Engineer: A phenylalanine sits on one strand of this site, near a patch of leucine and alanine bordered by charged residues. What is the target, and how do these designs fare?
Target sequence: MSLPPFESPRLLADIGGTYARFTLEMAPGEFLHTRSLKCAEHADFHAAVTAYLSGLTTLALPPIKNAAVAIANPVSGDSVRMTNYHWQFSIEAMRERLGFDHLLVVNDFT
Starting minibinder, 81 residues: MEPSEKLIEAMRDLSEAFWEDIAKGGSSYLAKFSPEEIEALIKIMEEEEDDEDSPATIALKLYLIFAKKYLEQRKKLEESQ

Predicted structure:
Amino acid sequence: MSLPPFESPRLLADIGGTYARFTLEMAPGEFLHTRSLKCAEHADFHAAVTAYLSGLTTLALPPIKNAAVAIANPVSGDSVRMTNYHWQFSIEAMRERLGFDHLLVVNDFT
Amino acid sequence: MEPSEKLIEAMRDLSEAFWEDIAKGGSSYLAKFSPEEIEALIKIMEEEEDDEDSPATIALKLYLIFAKKYLEQRKKLEESQ
Repeated sequence: MSLPPFESPRLLADIGGTYARFTLEMAPGEFLHTRSLKCAEHADFHAAVTAYLSGLTTLALPPIKNAAVAIANPVSGDSVRMTNYHWQFSIEAMRERLGFDHLLVVNDFT
Repeated sequence: MEPSEKLIEAMRDLSEAFWEDIAKGGSSYLAKFSPEEIEALIKIMEEEEDDEDSPATIALKLYLIFAKKYLEQRKKLEESQ
């Protein structure tokens, strides 16, 4: 049996060399709405996240406020740079643009 | 492939600590687990890591990074005692 749902779904992402993979954690250990997007088809990280979220609007979900993202590239302080498709951003600026309360970005090399 | 009951339980146990510690910017919720409990959860998650497209694999990668960083910090503190 599942635990109670989160107040709003948690967004989880794994950004690899070719694909950005997204899912929502609806309740602890319960995941729905998993999608893969091609990184090359999106101008930047904001565009990829926005494209994923736009596909969810018909579901009337509570607003997404919390996200955690694993990337295959180095994270230097607040700065993220992805070498395969030229995505660059500040984590804090991106959190503000997306309207999230919390945005964690971590490198999966360490 | 279907995640095992052990993997699902490990992810449930970590999920609240993961998100609360992200929100608070620390490790206070994860610290409620002993280092041995964290090591056991890591082993379960590593044994089940096999399907790149699975929703569980996306979260599993993040939870592993989170748990391993915490364990490294705990080991450094213990070495300085």

Analyst: The target is glucokinase from Burkholderiales. Every structure and binding outcome here is a computer prediction, with nothing measured. Each step alters the parent, the best binder so far, whose helices 1 and 4 face the target's strands.

Engineer: Begin with I22V and K61R. Ile22 touches target His102 and Leu104; Lys61 pairs with target Asp14 and Asp108.

Analyst: Predicted affinity is essentially unchanged, so the parent stays. Val22 keeps only Leu104, and Arg61 keeps its salt bridge only to Asp14.

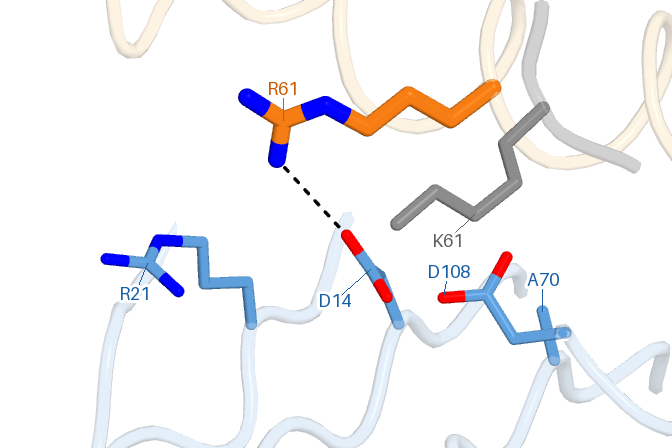
K61R near target Asp14, Arg21 and Asp108, with the old side chain gray, the new one orange and target residues blue. Throughout, dashed lines are the polar contacts of just the one model drawn; the description keeps to bonds found in a majority of the models.

Engineer: What about R12Q, A23E, I58V and L62V? Arg12 meets target Leu3, Ala23 meets His102, and Ile58 and Leu62 share the target's Leu12.

Analyst: This ranks better and becomes the parent. Glu23 forms a salt bridge with target Arg10, Gln12 adds Pro28, and both valines still reach Leu12. The charge pair may help, though no substitution is isolated.

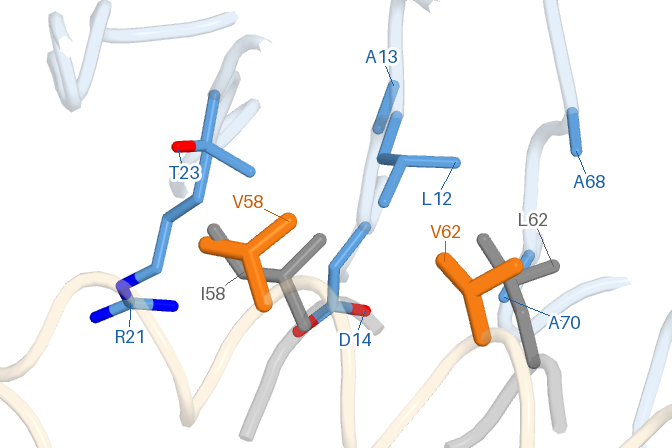
I58V and L62V beside target Leu12, Thr23 and Ala68.

Engineer: Next, W19Y, I22M, E23N and K69M. Trp19 lies against target Phe6, Arg10 and Asn66 through Ala68. Ile22 touches Leu104, Glu23 pairs with Arg10, and Lys69 hydrogen-bonds to Phe109's backbone.

Analyst: Predicted affinity is far lower. Tyr19 retains only Arg10, and the salt bridge and backbone bond disappear. Tyrosine probably cannot span the surface that tryptophan's double ring covers.

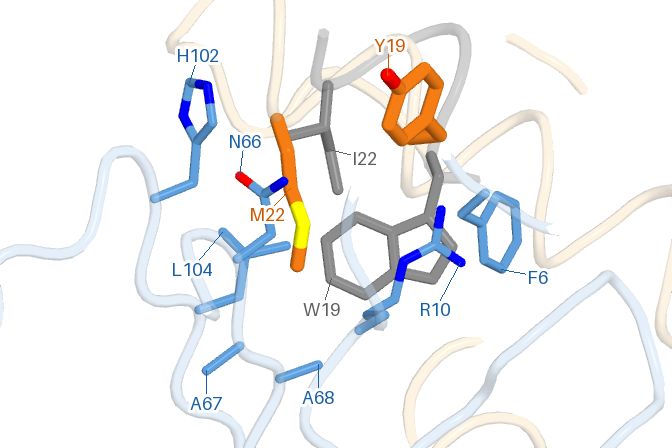
W19Y and I22M near target Phe6, Arg10 and Leu104.

Engineer: And Q12Y, K61T, Y63F and I65M? On the target, Gln12 touches Leu3 and Pro28, Lys61 touches Asp14, Tyr63 hydrogen-bonds to Glu25, and Ile65 covers Val106 through Asp108.

Analyst: It ranks much worse. Met65 adds Ala70, but Phe63 lacks the hydroxyl for Glu25, and Thr61 offers no charge beside Asp14. Either loss could contribute.

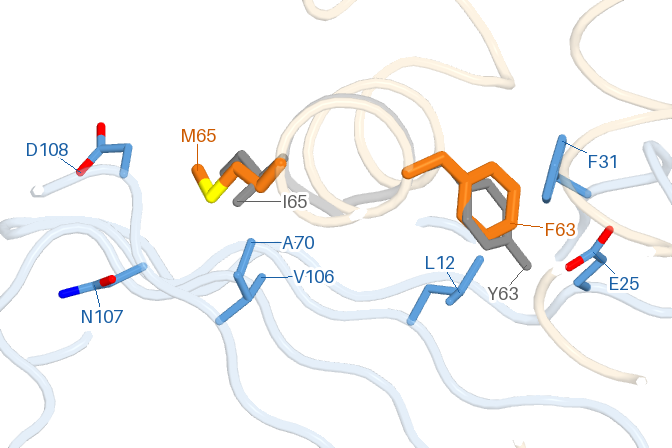
I65M and Y63F near target Leu12, Glu25 and Val106.

Engineer: Consider I8D, W19Y, E23W and K69S. Ile8 grazes target Gly29, while Trp19, Glu23 and Lys69 hold the target's Phe6, Arg10 and Phe109 respectively.

Analyst: The model gives far lower affinity. Trp23 takes over Asn66 through Ala68 as Tyr19 withdraws, while Asp8 and Ser69 touch little. Relocating the tryptophan apparently cannot offset the losses, which include the salt bridge.

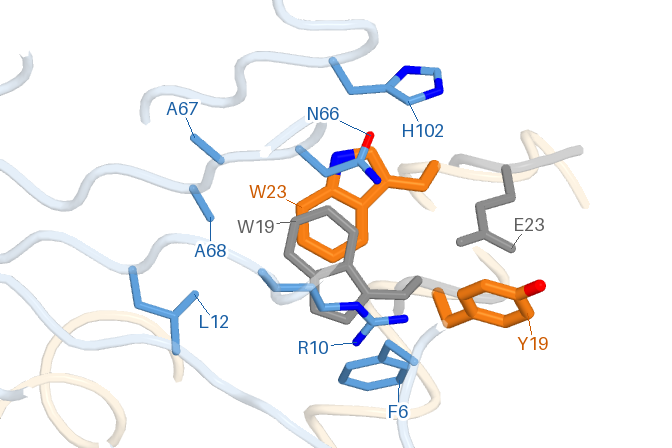
W19Y and E23W near target Arg10, Asn66 and His102.

Engineer: How about E16D and A59L? Glu16 brushes target Leu3 and Pro28, and Ala59 rests on the target's Phe31.

Analyst: That pair ranks far worse. Leu59 reaches target Leu12, but the binder's Val62 and Tyr63 lose it, suggesting that leucine crowds its neighbors.

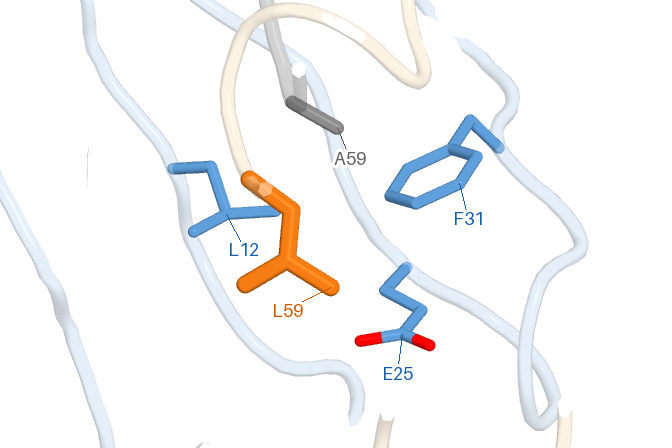
A59L beside target Leu12 and Phe31.

Engineer: Suppose E16D comes with P55A, where Pro55 lies on target Phe31 and Thr34?

Analyst: Predicted affinity is lower. Ala55 keeps only Phe31, and Trp19 loses target Phe6. Proline's ring may fit better, although Asp16 could share the blame.

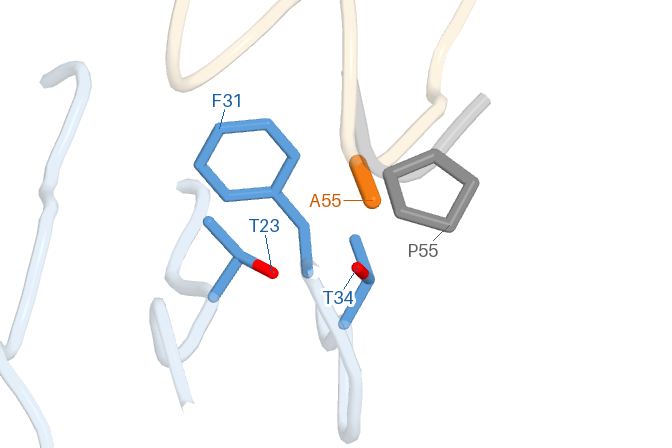
P55A near target Phe31 and Thr34.

Engineer: Then S15W and K69L. Ser15 hydrogen-bonds to target Glu25 and touches Pro28; Lys69 bonds to the target's Phe109 backbone.

Analyst: The ranking is much worse. Trp15 turns to target Ala68, which Phe18 loses, and both hydrogen bonds go, as does Glu23's salt bridge. The large ring seems to disrupt helix 1's fit.

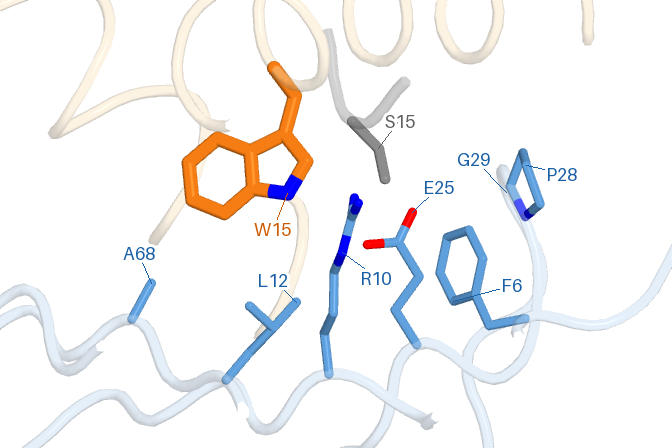
S15W near target Glu25, Pro28 and Ala68.

Engineer: What of A56I and Y63V? Ala56 touches target Phe31, while Tyr63 meets target Leu12 and Glu25.

Analyst: Together they rank worse. Ile56 stays on Phe31, but Val63 has no lasting contact, and Ser15 also loses its bond to Glu25. Valine is presumably too short.

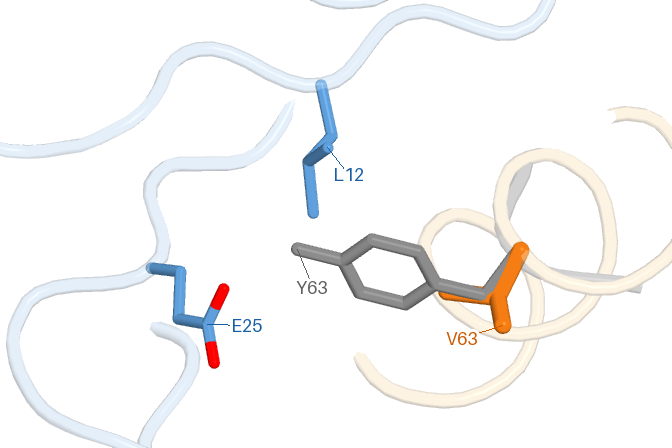
Y63V near target Leu12 and Glu25.

Engineer: Take I22V and K61R on the present parent, where Ile22 touches target His102 and Leu104, and Lys61 simply rests against Asp14.

Analyst: Here predicted affinity is higher, and both substitutions carry forward. Val22 keeps both partners, while Arg61 forms a salt bridge with Asp14 despite nearby target Arg21. Earlier, lysine already made that bridge, which may explain why the same pair gained nothing then.

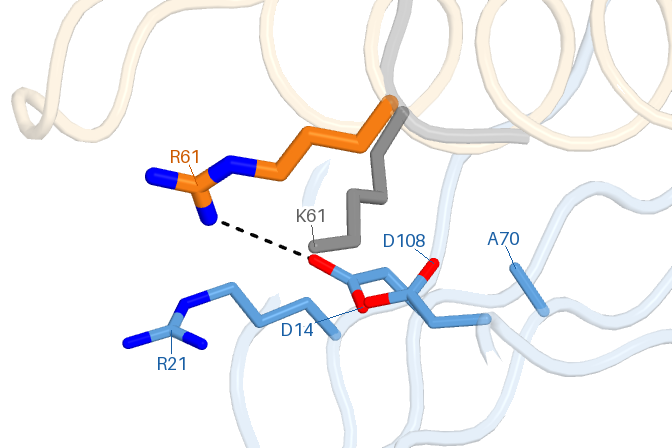
K61R beside target Asp14 and Arg21.

Engineer: Now W19E and P55H. Trp19 covers the target from Phe6 to Ala68; Pro55 only skims target Thr23, Phe31 and Thr34.

Analyst: Far lower affinity is predicted. Glu19 hardly reaches Phe6 or Arg10, His55 finds no stable partner, and Glu23's bridge breaks. A charged side chain is probably a poor replacement for a broad aromatic face.

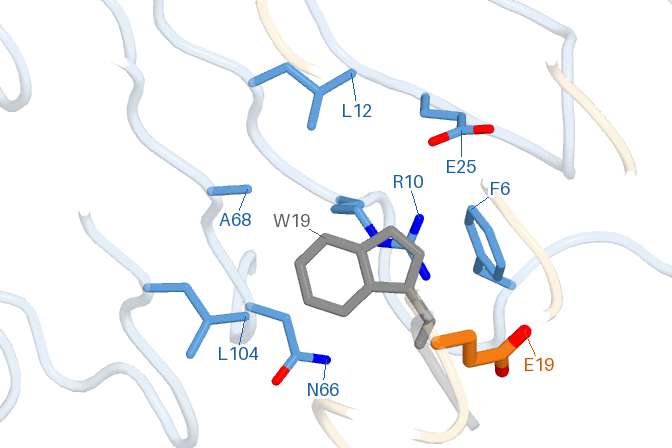
W19E near target Phe6, Arg10 and Ala68.

Engineer: And S15Y with V62Y? Ser15 bonds to target Glu25, and Val62 sits on target Leu12, Ala13 and Ala68.

Analyst: This ranks far worse, and the model cannot place the binder reliably. Crowding by the rings is plausible, but there are no trustworthy contacts to confirm it.

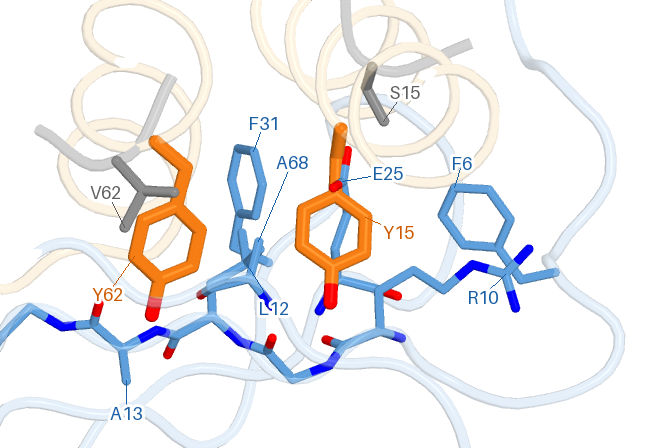
V62Y and S15Y laid onto the parent's pose, near target Leu12, Glu25 and Ala68.

Engineer: What happens with E16K, E23D, V58M and R61E? Glu16 touches target Pro28 and Val58 touches Arg21 and Thr23. Glu23 and Arg61 pair with the target's Arg10 and Asp14.

Analyst: Modelled affinity is lower. Asp23 keeps its bridge, and Glu61 pairs with Arg21 but faces the like-charged Asp14. Met58 spreads across the strands while Val62 loses Leu12 and Ala68. Repulsion or displacement may outweigh the added packing.

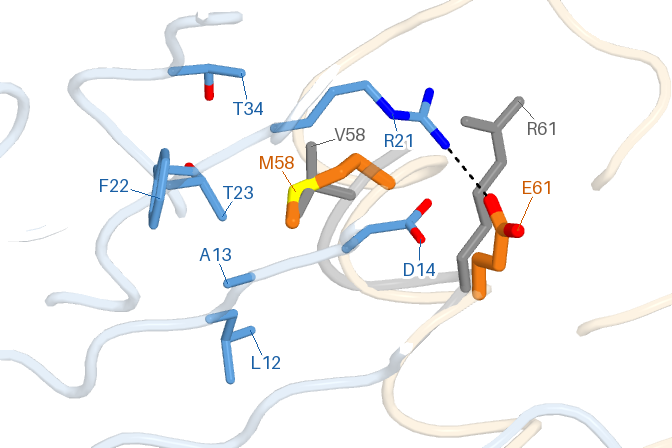
V58M and R61E near target Leu12, Asp14 and Arg21.

Engineer: Next come I8Q, M11V, V58K and F66V. On the target, Ile8 grazes Gly29, Met11 touches Phe31, Val58 meets Arg21, and Phe66 covers Ala68, Val69, Leu104 and Val106.

Analyst: They rank much worse, although Gln8 bonds to Gly29's backbone and Val11 keeps Phe31. Lys58 puts positive charge beside Arg21, which loses its bridge to binder Asp53, and Val66 scarcely reaches Val106. Both look costly.

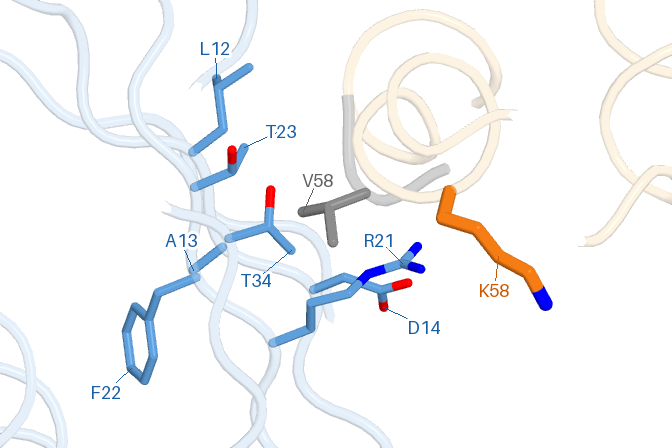
V58K beside target Arg21 and Thr23.

Engineer: How do S15W, D53F, F66I and K69I fare? Ser15 bonds to target Glu25, loop residue Asp53 pairs with Arg21, Phe66 covers Leu104 and its neighbors, and Lys69 bonds to Phe109.

Analyst: Predicted affinity ends up far lower. Trp15, Phe53 and Ile69 trade polar bonds for packing, and Ile66 loses steady contact. As with valine, a branched side chain seems unable to replace Phe66's ring.

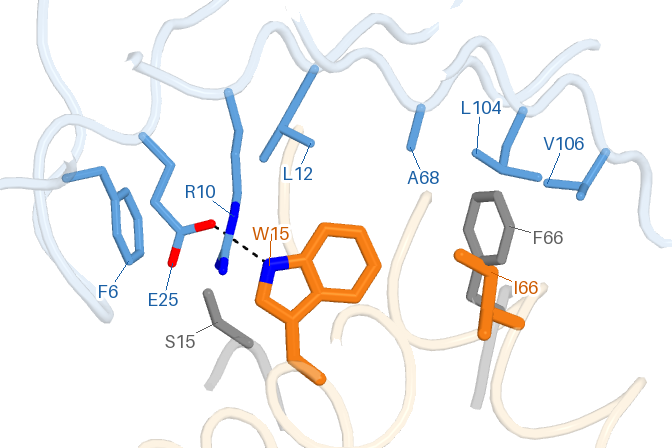
F66I and S15W near target Glu25, Ala68 and Leu104.

Engineer: What about Q12W and E72A? Gln12 touches target Leu3 and Pro28 and bonds to Met1's backbone; Glu72 has no regular partner.

Analyst: The design ranks far worse. Trp12 packs against the same residues and bonds to Pro28's backbone, while Trp19 loses target Phe6 and Phe66 loses Ala68. These shifts do not clearly explain so large a drop.

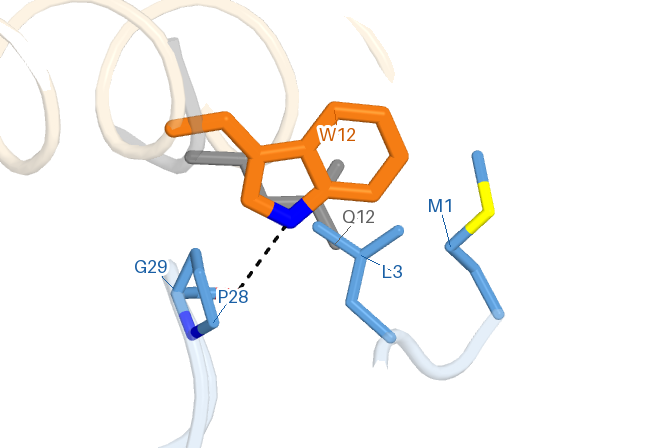
Q12W near target Met1, Leu3 and Pro28.

Engineer: Consider A59L with K69N. Ala59 rests on target Phe31, and Lys69 contacts target Val106 and Phe109.

Analyst: Again, computed affinity is much lower. Asn69 bonds to Asn107's backbone instead. Leu59 leaves Phe31 for Leu12, and Tyr63 loses its packing there, as it did with this substitution before. Crowding is the likely common cause.

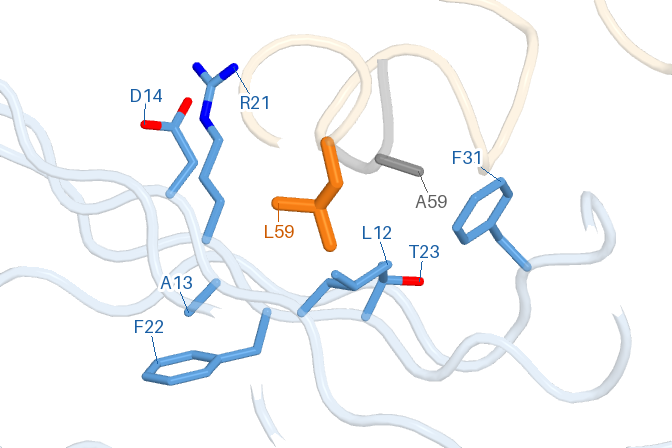
A59L near target Leu12 and Phe31.

Engineer: And E16I with E20K? Glu16 touches target Pro28, while Glu20 has no consistent contact.

Analyst: This ranks better and becomes the parent. Ile16 stays on Pro28, Gln12 gains a bond to that proline's backbone, and Lys20 remains unpartnered. Isoleucine may suit the nonpolar ring, though the charge change could also contribute.

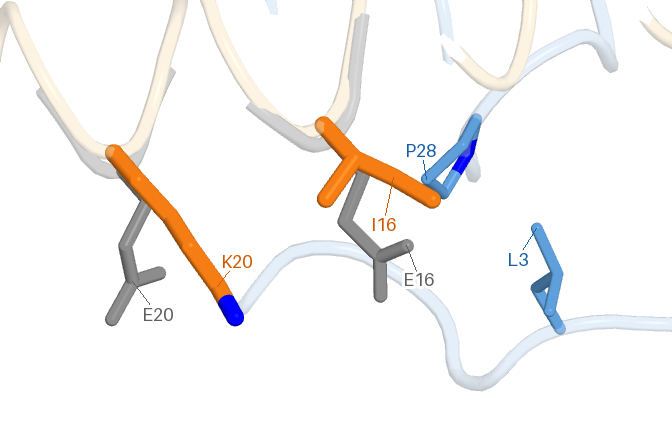
E16I and E20K near target Leu3 and Pro28.

Engineer: Which design is best overall?

Analyst: That one, which ranks far better than the start and has a confidently modelled interface. It carries R12Q, E16I, E20K, I22V, A23E, I58V, K61R and L62V.
Final sequence: MEPSEKLIEAMQDLSIAFWKDVEKGGSSYLAKFSPEEIEALIKIMEEEEDDEDSPATVALRVYLIFAKKYLEQRKKLEESQ

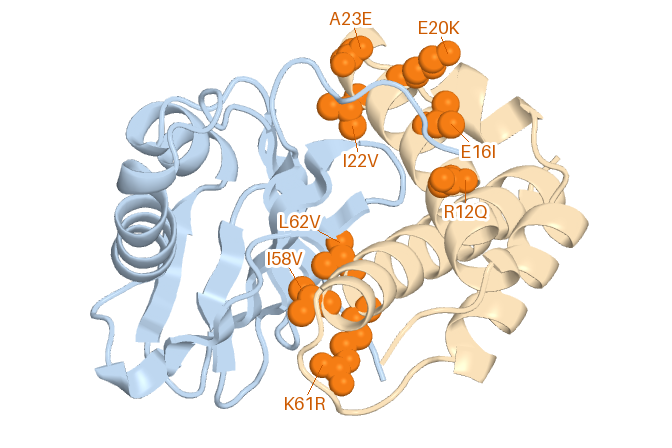
The final complex, target pale blue and binder pale orange, with side chains that differ from the start as orange spheres.

Engineer: What does this target want from a binder?

Analyst: The predictions favor aromatic residues at three binder positions: Trp19 across target Phe6, Arg10 and Ala68, Phe66 over Leu104 and Val106, and Tyr63 on Leu12 with its hydroxyl at Glu25. Around them they favor compact residues: Ser15 at Glu25, Pro55 and Ala59 on Phe31, and Val58 and Val62 against the strands.

Charges are best matched, with binder Glu23, Asp53 and Arg61 facing target Arg10, Arg21 and Asp14, and Lys69 retained near Asn107 and Phe109. The predictions disfavor shrinking the aromatics, adding bulk at binder positions 12, 15, 59 or 62, and placing lysine at 58 or glutamate at 61. Since substitutions always come in groups, each single-position preference remains an inference.